Client: My target is a glyoxalase-like domain-containing protein from Actinomycetota, with this sequence: MTISIYATSFDAADAATLAAFWAAALGRDMNPGATPESASLPATDVDQPILFHGVPEAKTVKNRLHLDLITKDFDIDLARLLSLGATKLASFPAWTTLADPEGNEFDLIRG

The starting nanobody, numbered sequentially along its chain, is: QVQLVESGGGLVQPGRSLRLSCAASGYNIKFALLAWYRQAPGKQRELVASINALGDTRYADSVKGRFTISRDNGKNTVYLQMNSLKPEDTAVYYCNVRGRNYWGQGTQVTVSS

Structure prediction before any mutation:
């Protein structure tokens, strides 16, 4: 069997803008040539590529798939993500649920 | 809690200018797609202008060459410079974060003699 997960893909109202958020949030590079229709973060040694596609459809309901981010520096990284344009949706002892600038839910987990 | 507050509307004569501001609080606009919409009485809300985080702008045909959208991320504020105003520009103007349900209360612009 040769199937593997290659990447995570986001649909976005503006691919370049959303990609720039995730690049800053994860401390990763963006590939050159980002546009509202298409952008990407190249793979790293430890993480797969992240792809972004511009679509006309708006998000209307909660996503049924989300990223879980883990950090050893929770308070610092939470404050930093909010400063980049994430919004806090819920807080729990071991994690906080956030939304990215387009409203996609994700968790920041205490490492 | 997220708030968008528009200001700068008013009554002006045709051919004059206004500058609208939209200040955001509770949400950092650095990596947001920002837009101005307008709604005239009895009409649907229409997109006027948008600006992405890279500074790329788009305009409705009816305002191209007359209106300029800009952003100041340091002040967490988006602007609409409206030049050569016409009676047809009369509407309530709203700012919005595209892809989110964040809207301001609106600011009235009235262009009449």
């Amino acid at each position: 069997m040769t199937i593997s997960i290659y990447a995570t893909s986001f649909d976005a109202a503006d691919a370049a803008t959303l990609a720039a958020f995730w690049a800053a949030a994860l401390g990763r590079d963006m590939n050159p040539g980002a546009t509202p229709e298409s952008a990407s973060l190249p793979a790293t040694d430890v993480d797969q590529p992240i792809l972004f596609h511009g679509v006309p459809e708006a998000k209307t309901v909660k996503n049924r798939l989300h990223l879980d981010l883990i950090t050893k520096d929770f308070d610092i990284d939470l404050a930093r993500l909010l400063s980049l344009g994430a919004t806090k949706l819920a807080s729990f002892p071991a994690w906080t649920t956030l939304a990215d600038p387009e409203g996609n839910e994700f968790d920041l987990i205490r490492g | 809690q997220v708030q968008l507050v528009e200001s700068g509307g008013g009554l002006v004569q045709p051919g004059r200018s206004l500058r609208l501001s939209c200040a955001a609080s509770g949400y950092n606009i650095k990596f947001a797609l920002l837009a101005w919409y307008r709604q005239a009485p009895g009409k649907q809300r229409e997109l006027v202008a948008s600006i992405n985080a890279l500074g790329d702008t788009r305009y409705a045909d009816s305002v191209k060459g007359r209106f300029t959208i800009s952003r100041d991320n340091g002040k967490n504020t988006v602007y609409l410079q409206m030049n050569s105003l016409k009676p047809e520009d009369t509407a309530v103007y709203y700012c919005n974060v595209r892809g989110r349900n964040y809207w301001g209360q609106g600011t009235q612009v009235t262009v009449s003699s």

How does it sit?

Consultant: The structures and binding effects here are all computed, and none is measured. In the binder's CDR1, Phe31 rests against the target's Ala20, Phe21, Ala24 and Leu84, while Tyr27 meets Thr87 and Pro101, Asn28 meets Ser83, and Leu33 meets Ala13 and Asp14. In CDR2, Asn52 and Ala53 hydrogen-bond to the target's Asp14 and Thr17 respectively, Leu54 touches Ala16, and Arg58 forms a salt bridge with Glu37. In CDR3, Arg100 lies along the target's Asp100 to Gly103.

Client: What does proline in place of the binder's Leu34 do?

Consultant: Predicted binding is greatly reduced, and no reliable pose emerges. Leu34 has no consistent target contact, so proline, which lacks a backbone NH, may disturb the nanobody's own fold.

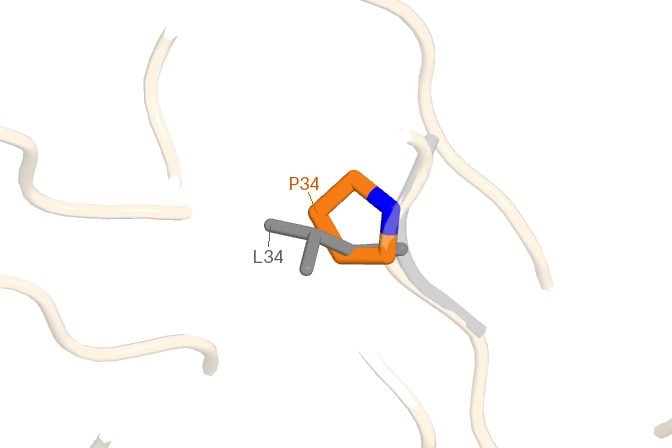
Proline in place of Leu34, overlaid on the earlier pose, with old side chains gray, new ones orange and target residues blue, though none is near enough to appear here. Here and below, any dashes link polar atoms that lie close in one sampled model; the discussion ignores those that don't recur across predictions.

Client: And tryptophan in place of Phe31, with threonine in place of Asp56?

Consultant: The modelled interaction gets much weaker, and the placement becomes uncertain. Tryptophan may be too bulky for the hydrophobic patch Phe31 occupies. Asp56, in CDR2, only grazes the target's Pro36, but the two effects cannot be separated.

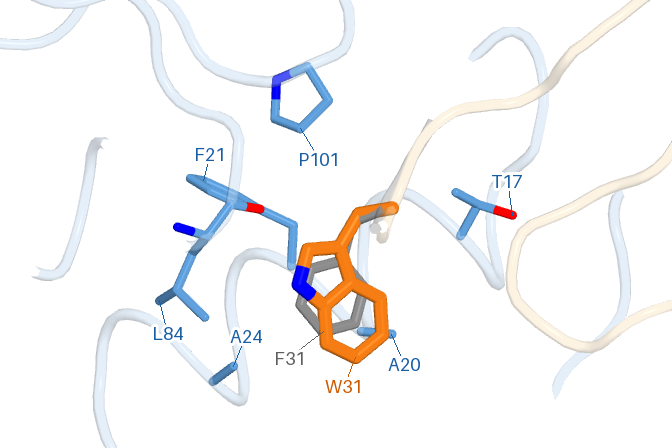
Tryptophan in place of Phe31, with the target's Ala20, Phe21, Ala24 and Leu84.

Client: What about glycine in place of Ala32, in CDR1?

Consultant: Predicted affinity decreases sharply, with no dependable pose. Ala32 merely brushes the target's Thr17, so glycine's flexibility may matter more than the lost contact.

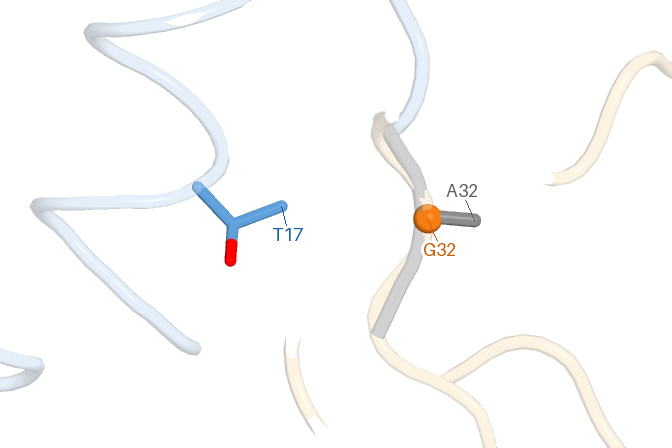
Glycine in place of Ala32, beside the target's Thr17.

Client: Tyrosine in place of Arg100?

Consultant: It is far inferior by the score, and has no convincing placement. Arginine hydrogen-bonds to the target's Thr87 and Asp100 backbone while lying against Pro101, Glu102 and Gly103. A rigid ring probably cannot reproduce that flexible reach with several donors.

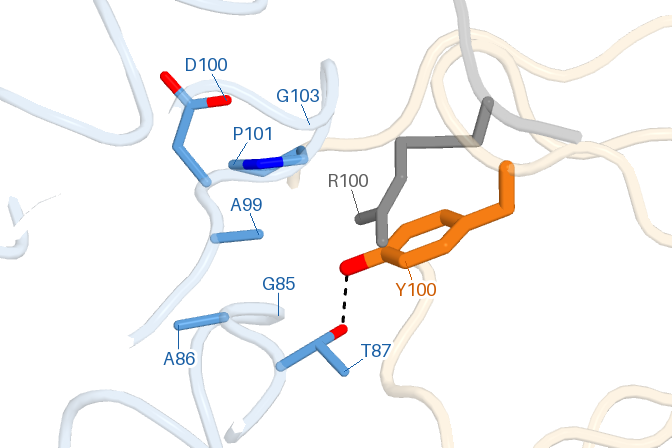
Tyrosine in place of Arg100, near the target's Thr87, Asp100, Pro101 and Gly103.

Client: How does serine in place of Asn52 fare?

Consultant: Predicted binding is heavily reduced, leaving the pose unresolved. Asn52 both touches and hydrogen-bonds to the target's Asp14. Serine is also a donor, but may be too short to reach.

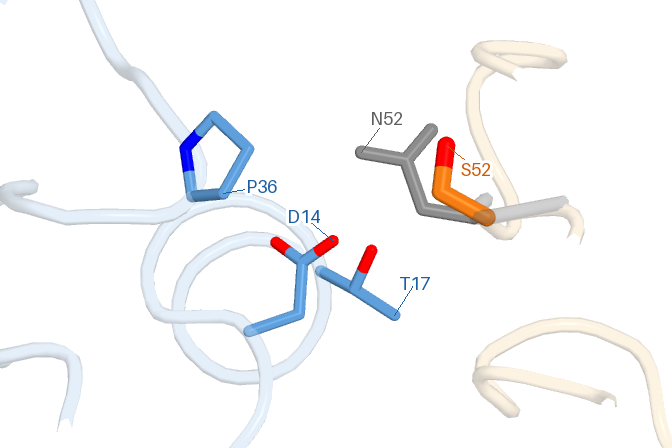
Serine in place of Asn52, with the target's Asp14, Thr17 and Pro36.

Client: And tyrosine in place of Asn28?

Consultant: Predicted affinity decreases, and the pose is unreliable. Asparagine's compact amide hydrogen-bonds to the backbone of the target's Ser83, a geometry tyrosine is unlikely to match.

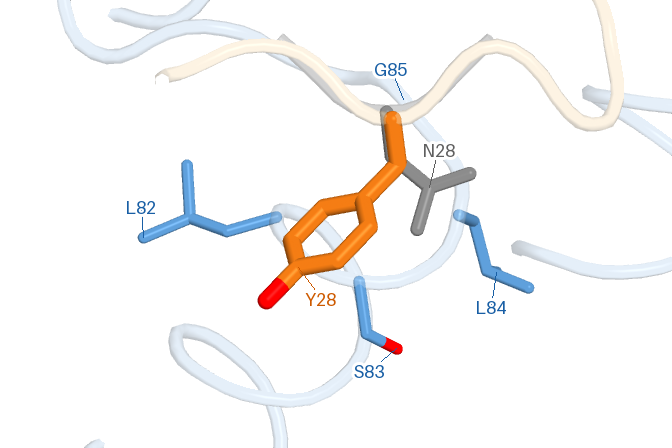
Tyrosine in place of Asn28, alongside the target's Leu82 to Gly85.

Client: Suppose we put leucine in place of both Tyr27 and Phe31?

Consultant: The modelled interaction gets far weaker, with no settled pose. Tyr27 lies against the target's Thr87 and Pro101 and hydrogen-bonds to the Pro101 backbone, while Phe31 covers the hydrophobic patch. Leucines offer less surface and no hydroxyl, though either edit could be responsible.

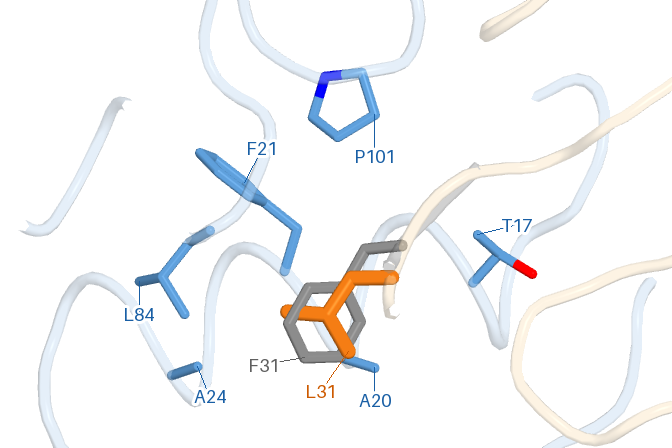
Leucine in place of Phe31, with the target's Ala20, Phe21, Ala24 and Leu84.

Client: Phenylalanine in place of Ile29, with asparagine in place of Leu34?

Consultant: This design is much inferior by the score and cannot be placed with confidence. Neither original residue keeps a target contact, so the pair may upset the internal packing that supports CDR1.

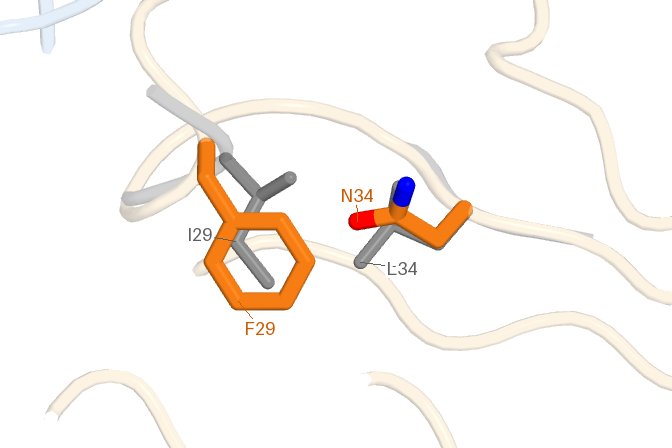
Phenylalanine in place of Ile29 and asparagine in place of Leu34, overlaid on the earlier pose, with no target residue in range.

Client: What of tryptophan in place of Asp56, with tyrosine in place of Arg100?

Consultant: Predicted binding is again greatly reduced, without a trustworthy pose. Giving up arginine's hydrogen bonds could explain it, since Tyr100 alone does likewise. We learn little about tryptophan near the target's Pro36.

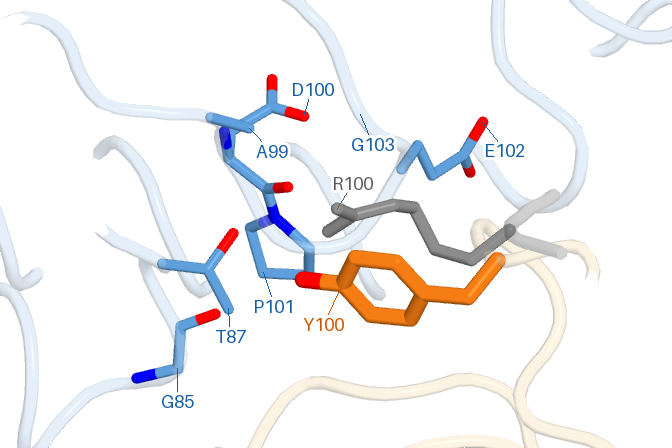
Tyrosine in place of Arg100, overlaid on the earlier pose, near the target's Thr87 and Ala99 to Gly103.

Client: And serine in place of Ala32?

Consultant: Predicted binding is improved, making this the current lead. Serine keeps the light touch on the target's Thr17 and adds one on Pro101. The binder's Tyr27 gains contact with Gly85 but loses its hydrogen bond to the Pro101 backbone. These shifts do not clearly explain the gain, though a small side chain may help CDR1 settle.

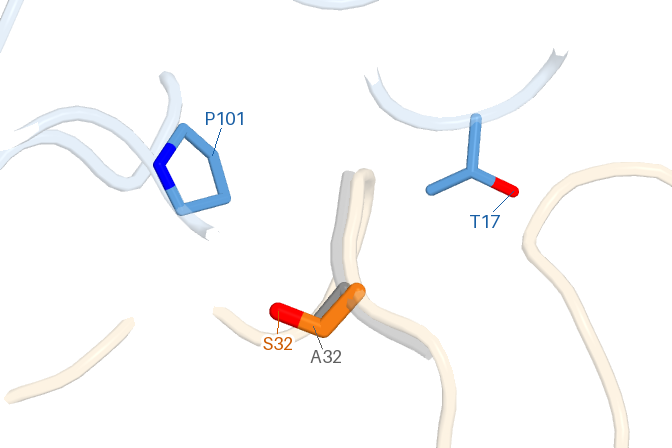
Serine in place of Ala32, with the target's Thr17 and Pro101.

Client: On that lead, serine in place of Leu33?

Consultant: Predicted affinity decreases steeply. Leucine sits against the target's Asp14, whereas serine only skims Asp14 and Thr17. Side-chain bulk seems more useful here than a polar group, even beside an acid.

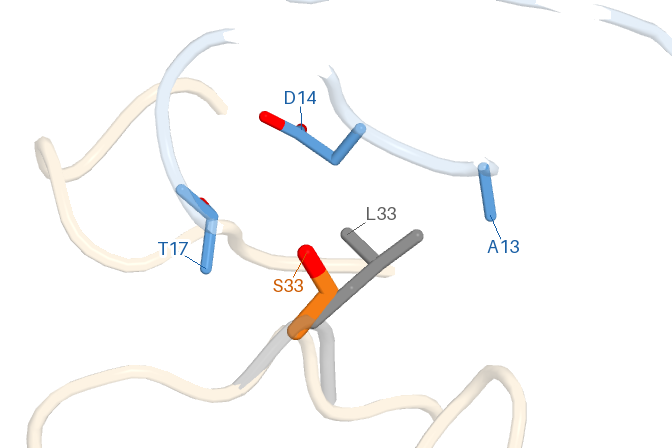
Serine in place of Leu33, near the target's Ala13, Asp14 and Thr17.

Client: Threonine in place of Asn28, with leucine in place of Ser32?

Consultant: The modelled interaction gets weaker. Thr28 bonds to the target's Ser83 backbone to backbone and touches Leu84, while Leu32 presses on Pro101. The binder's Gln1 gains a hydrogen bond to the target's Lys88 backbone, but Tyr27 leaves Gly85 and Thr87 for Ser83, and Arg100 loses its bond to Thr87. Either edit might drive that rearrangement.

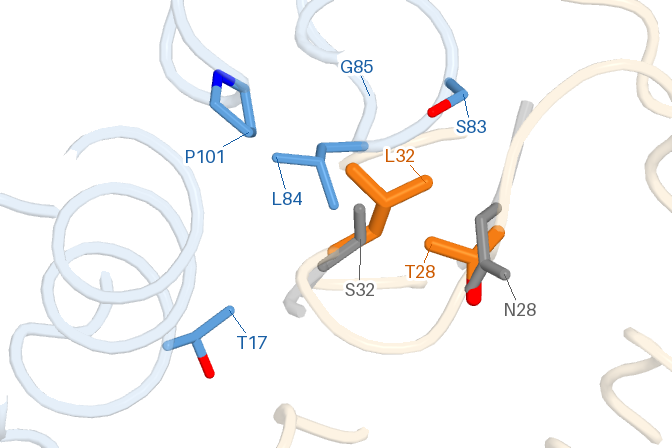
Threonine in place of Asn28 and leucine in place of Ser32, with the old binder overlaid on the new pose, near the target's Ser83, Leu84 and Pro101.

Client: How about valine in place of Asp56, and serine in place of Tyr102?

Consultant: By the score it is far inferior, and its placement is doubtful. Asp56 and CDR3's Tyr102 only graze the target's Pro36 and Thr87 respectively, so the contacts do not account for the loss.

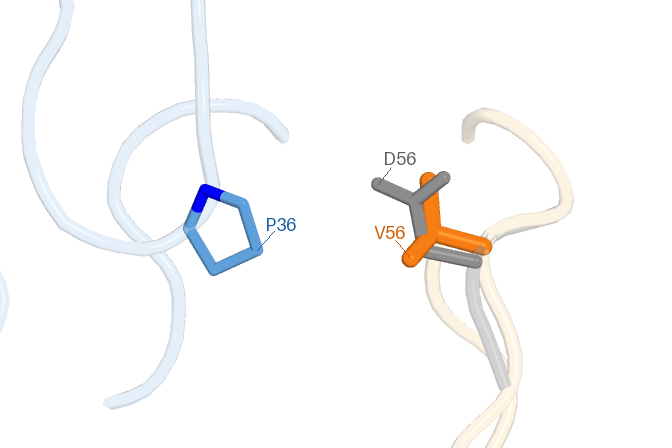
Valine in place of Asp56, beside the target's Pro36.

Client: Isoleucine in place of Lys30, with phenylalanine in place of Leu54?

Consultant: Predicted affinity increases, and both edits join Ser32 in the current lead. Lys30 has no lasting target contact, but isoleucine meets the target's Leu84. Phe54 keeps leucine's contact with Ala16 and extends to Ala20. Both plausibly bury more nonpolar helix surface, though neither can be credited alone.

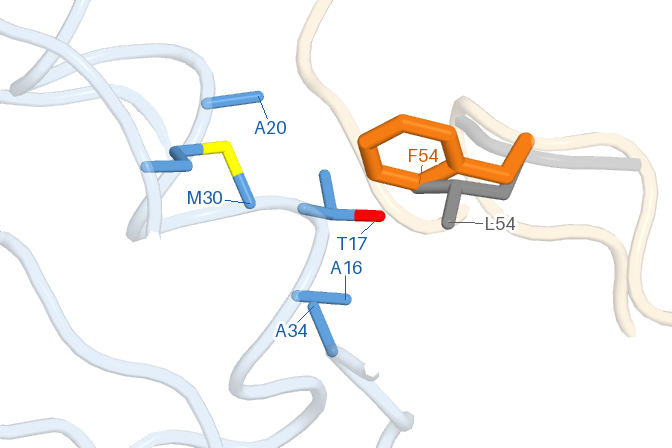
Phenylalanine in place of Leu54, with the target's Ala16, Thr17, Ala20 and Met30.

Client: And phenylalanine in place of Tyr102?

Consultant: The modelled interaction gets stronger, so the current lead takes this edit too. Tyrosine hardly reaches the target's Thr87, while phenylalanine rests against it. Without a hydroxyl to keep solvated, the ring can perhaps sit closer.

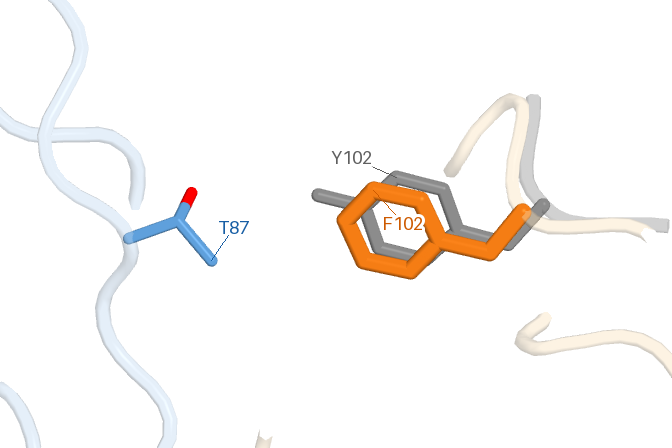
Phenylalanine in place of Tyr102, beside the target's Thr87.

Client: Leucine in place of Gly99, in CDR3?

Consultant: Predicted binding is reduced by a wide margin. Leucine turns glycine's faint contact with the target's Glu102 into a firm one, and the binder's Tyr27 gains a hydrogen bond to the Gly85 backbone. However, the binder's Leu33 loses Ala13 and Asp14, suggesting that the added bulk shifts the nanobody.

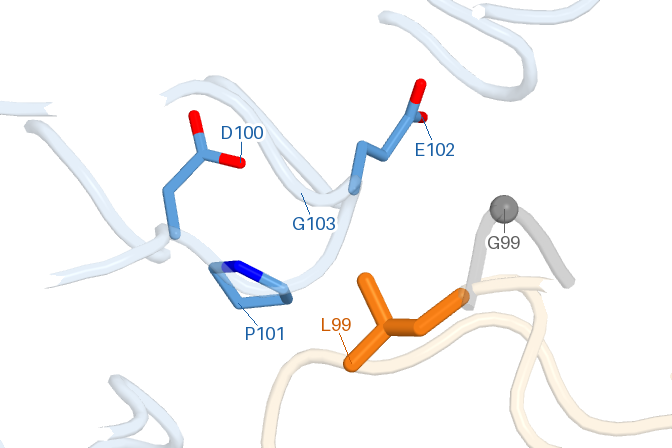
Leucine in place of Gly99, along the target's Asp100 to Gly103.

Client: What does tryptophan in place of Arg98 do?

Consultant: Predicted affinity decreases greatly. This CDR3 arginine just brushes the target's Pro101, while tryptophan lies against Ala13 and Ala58. The new contacts do not explain the drop, but losing a positive charge near an acidic surface might.

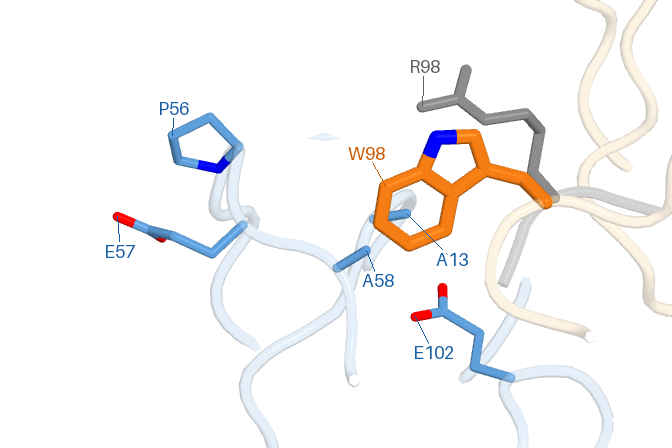
Tryptophan in place of Arg98, with the target's Ala13, Glu57, Ala58 and Glu102.

Client: And asparagine in place of Gly99?

Consultant: It is inferior by the score, although asparagine touches and hydrogen-bonds to the target's Glu102, which glycine scarcely meets. With leucine also losing ground, the position may need glycine's small size or backbone freedom.

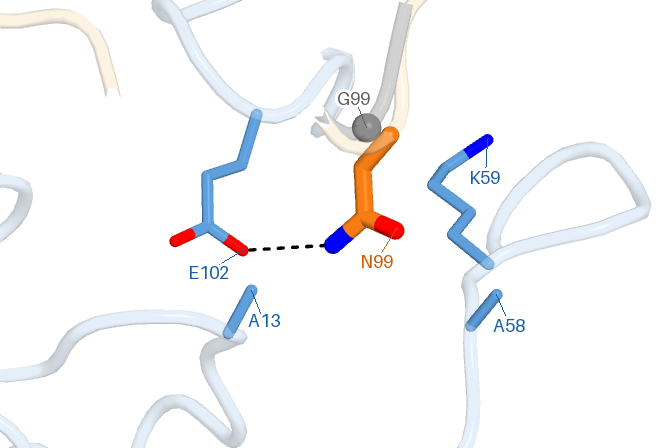
Asparagine in place of Gly99, near the target's Ala13, Ala58, Lys59 and Glu102.

Client: Leucine in place of Asn28?

Consultant: The modelled interaction gets weaker. Leucine still touches the target's Ser83, but the hydrogen bond to its backbone is gone. Their sizes are similar, which points to asparagine's amide as the useful feature.

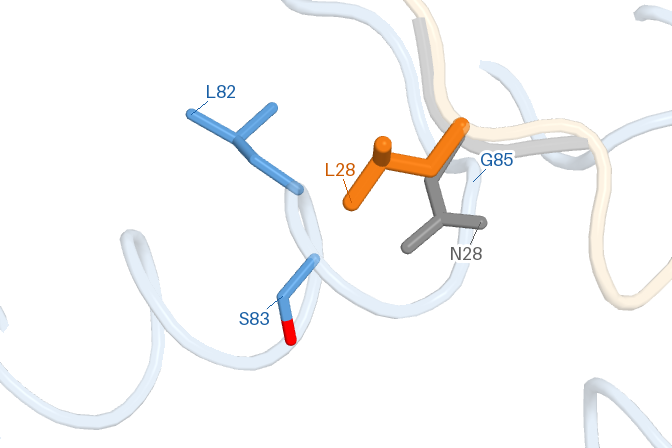
Leucine in place of Asn28, with the target's Leu82, Ser83 and Gly85.

Client: Which design comes out best overall?

Consultant: The one carrying Ile30, Ser32, Phe54 and Phe102. It is far superior to the start by the score, and its modelled interface is moderately confident. Its sequence is: QVQLVESGGGLVQPGRSLRLSCAASGYNIIFSLLAWYRQAPGKQRELVASINAFGDTRYADSVKGRFTISRDNGKNTVYLQMNSLKPEDTAVYYCNVRGRNFWGQGTQVTVSS

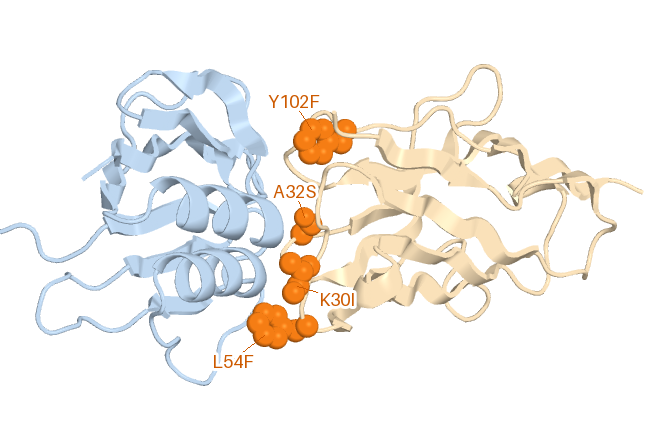
The whole final complex, with the target pale blue, the binder pale orange and side chains that differ from the start as orange spheres.

Client: So what does this target want from a binder?

Consultant: The predictions favor nonpolar cover over the target's helical Ala16, Ala20, Phe21, Ala24 and Leu84, supplied by the binder's Ile30, Phe31 and Phe54. They also favor rings at binder positions 27 and 102 against the target's Thr87, and leucine's bulk at 33 against Ala13 and Asp14. Positions 27, 30, 31 and 54 change only in paired edits, so their individual needs are less certain.

Around that, they favor precisely placed donors: the binder's Asn28 for the target's Ser83 backbone, Asn52 for Asp14, and Arg100 for Thr87 and the Asp100 backbone. The binder's Arg58 keeps its salt bridge to the target's Glu37, though no edit tests it.

Elsewhere in the binder, they favor serine at 32, arginine at 98 and glycine at 99. They argue against glycine at 32, proline at 34, trading those donors away, and filling positions 98 or 99 just to gain contacts.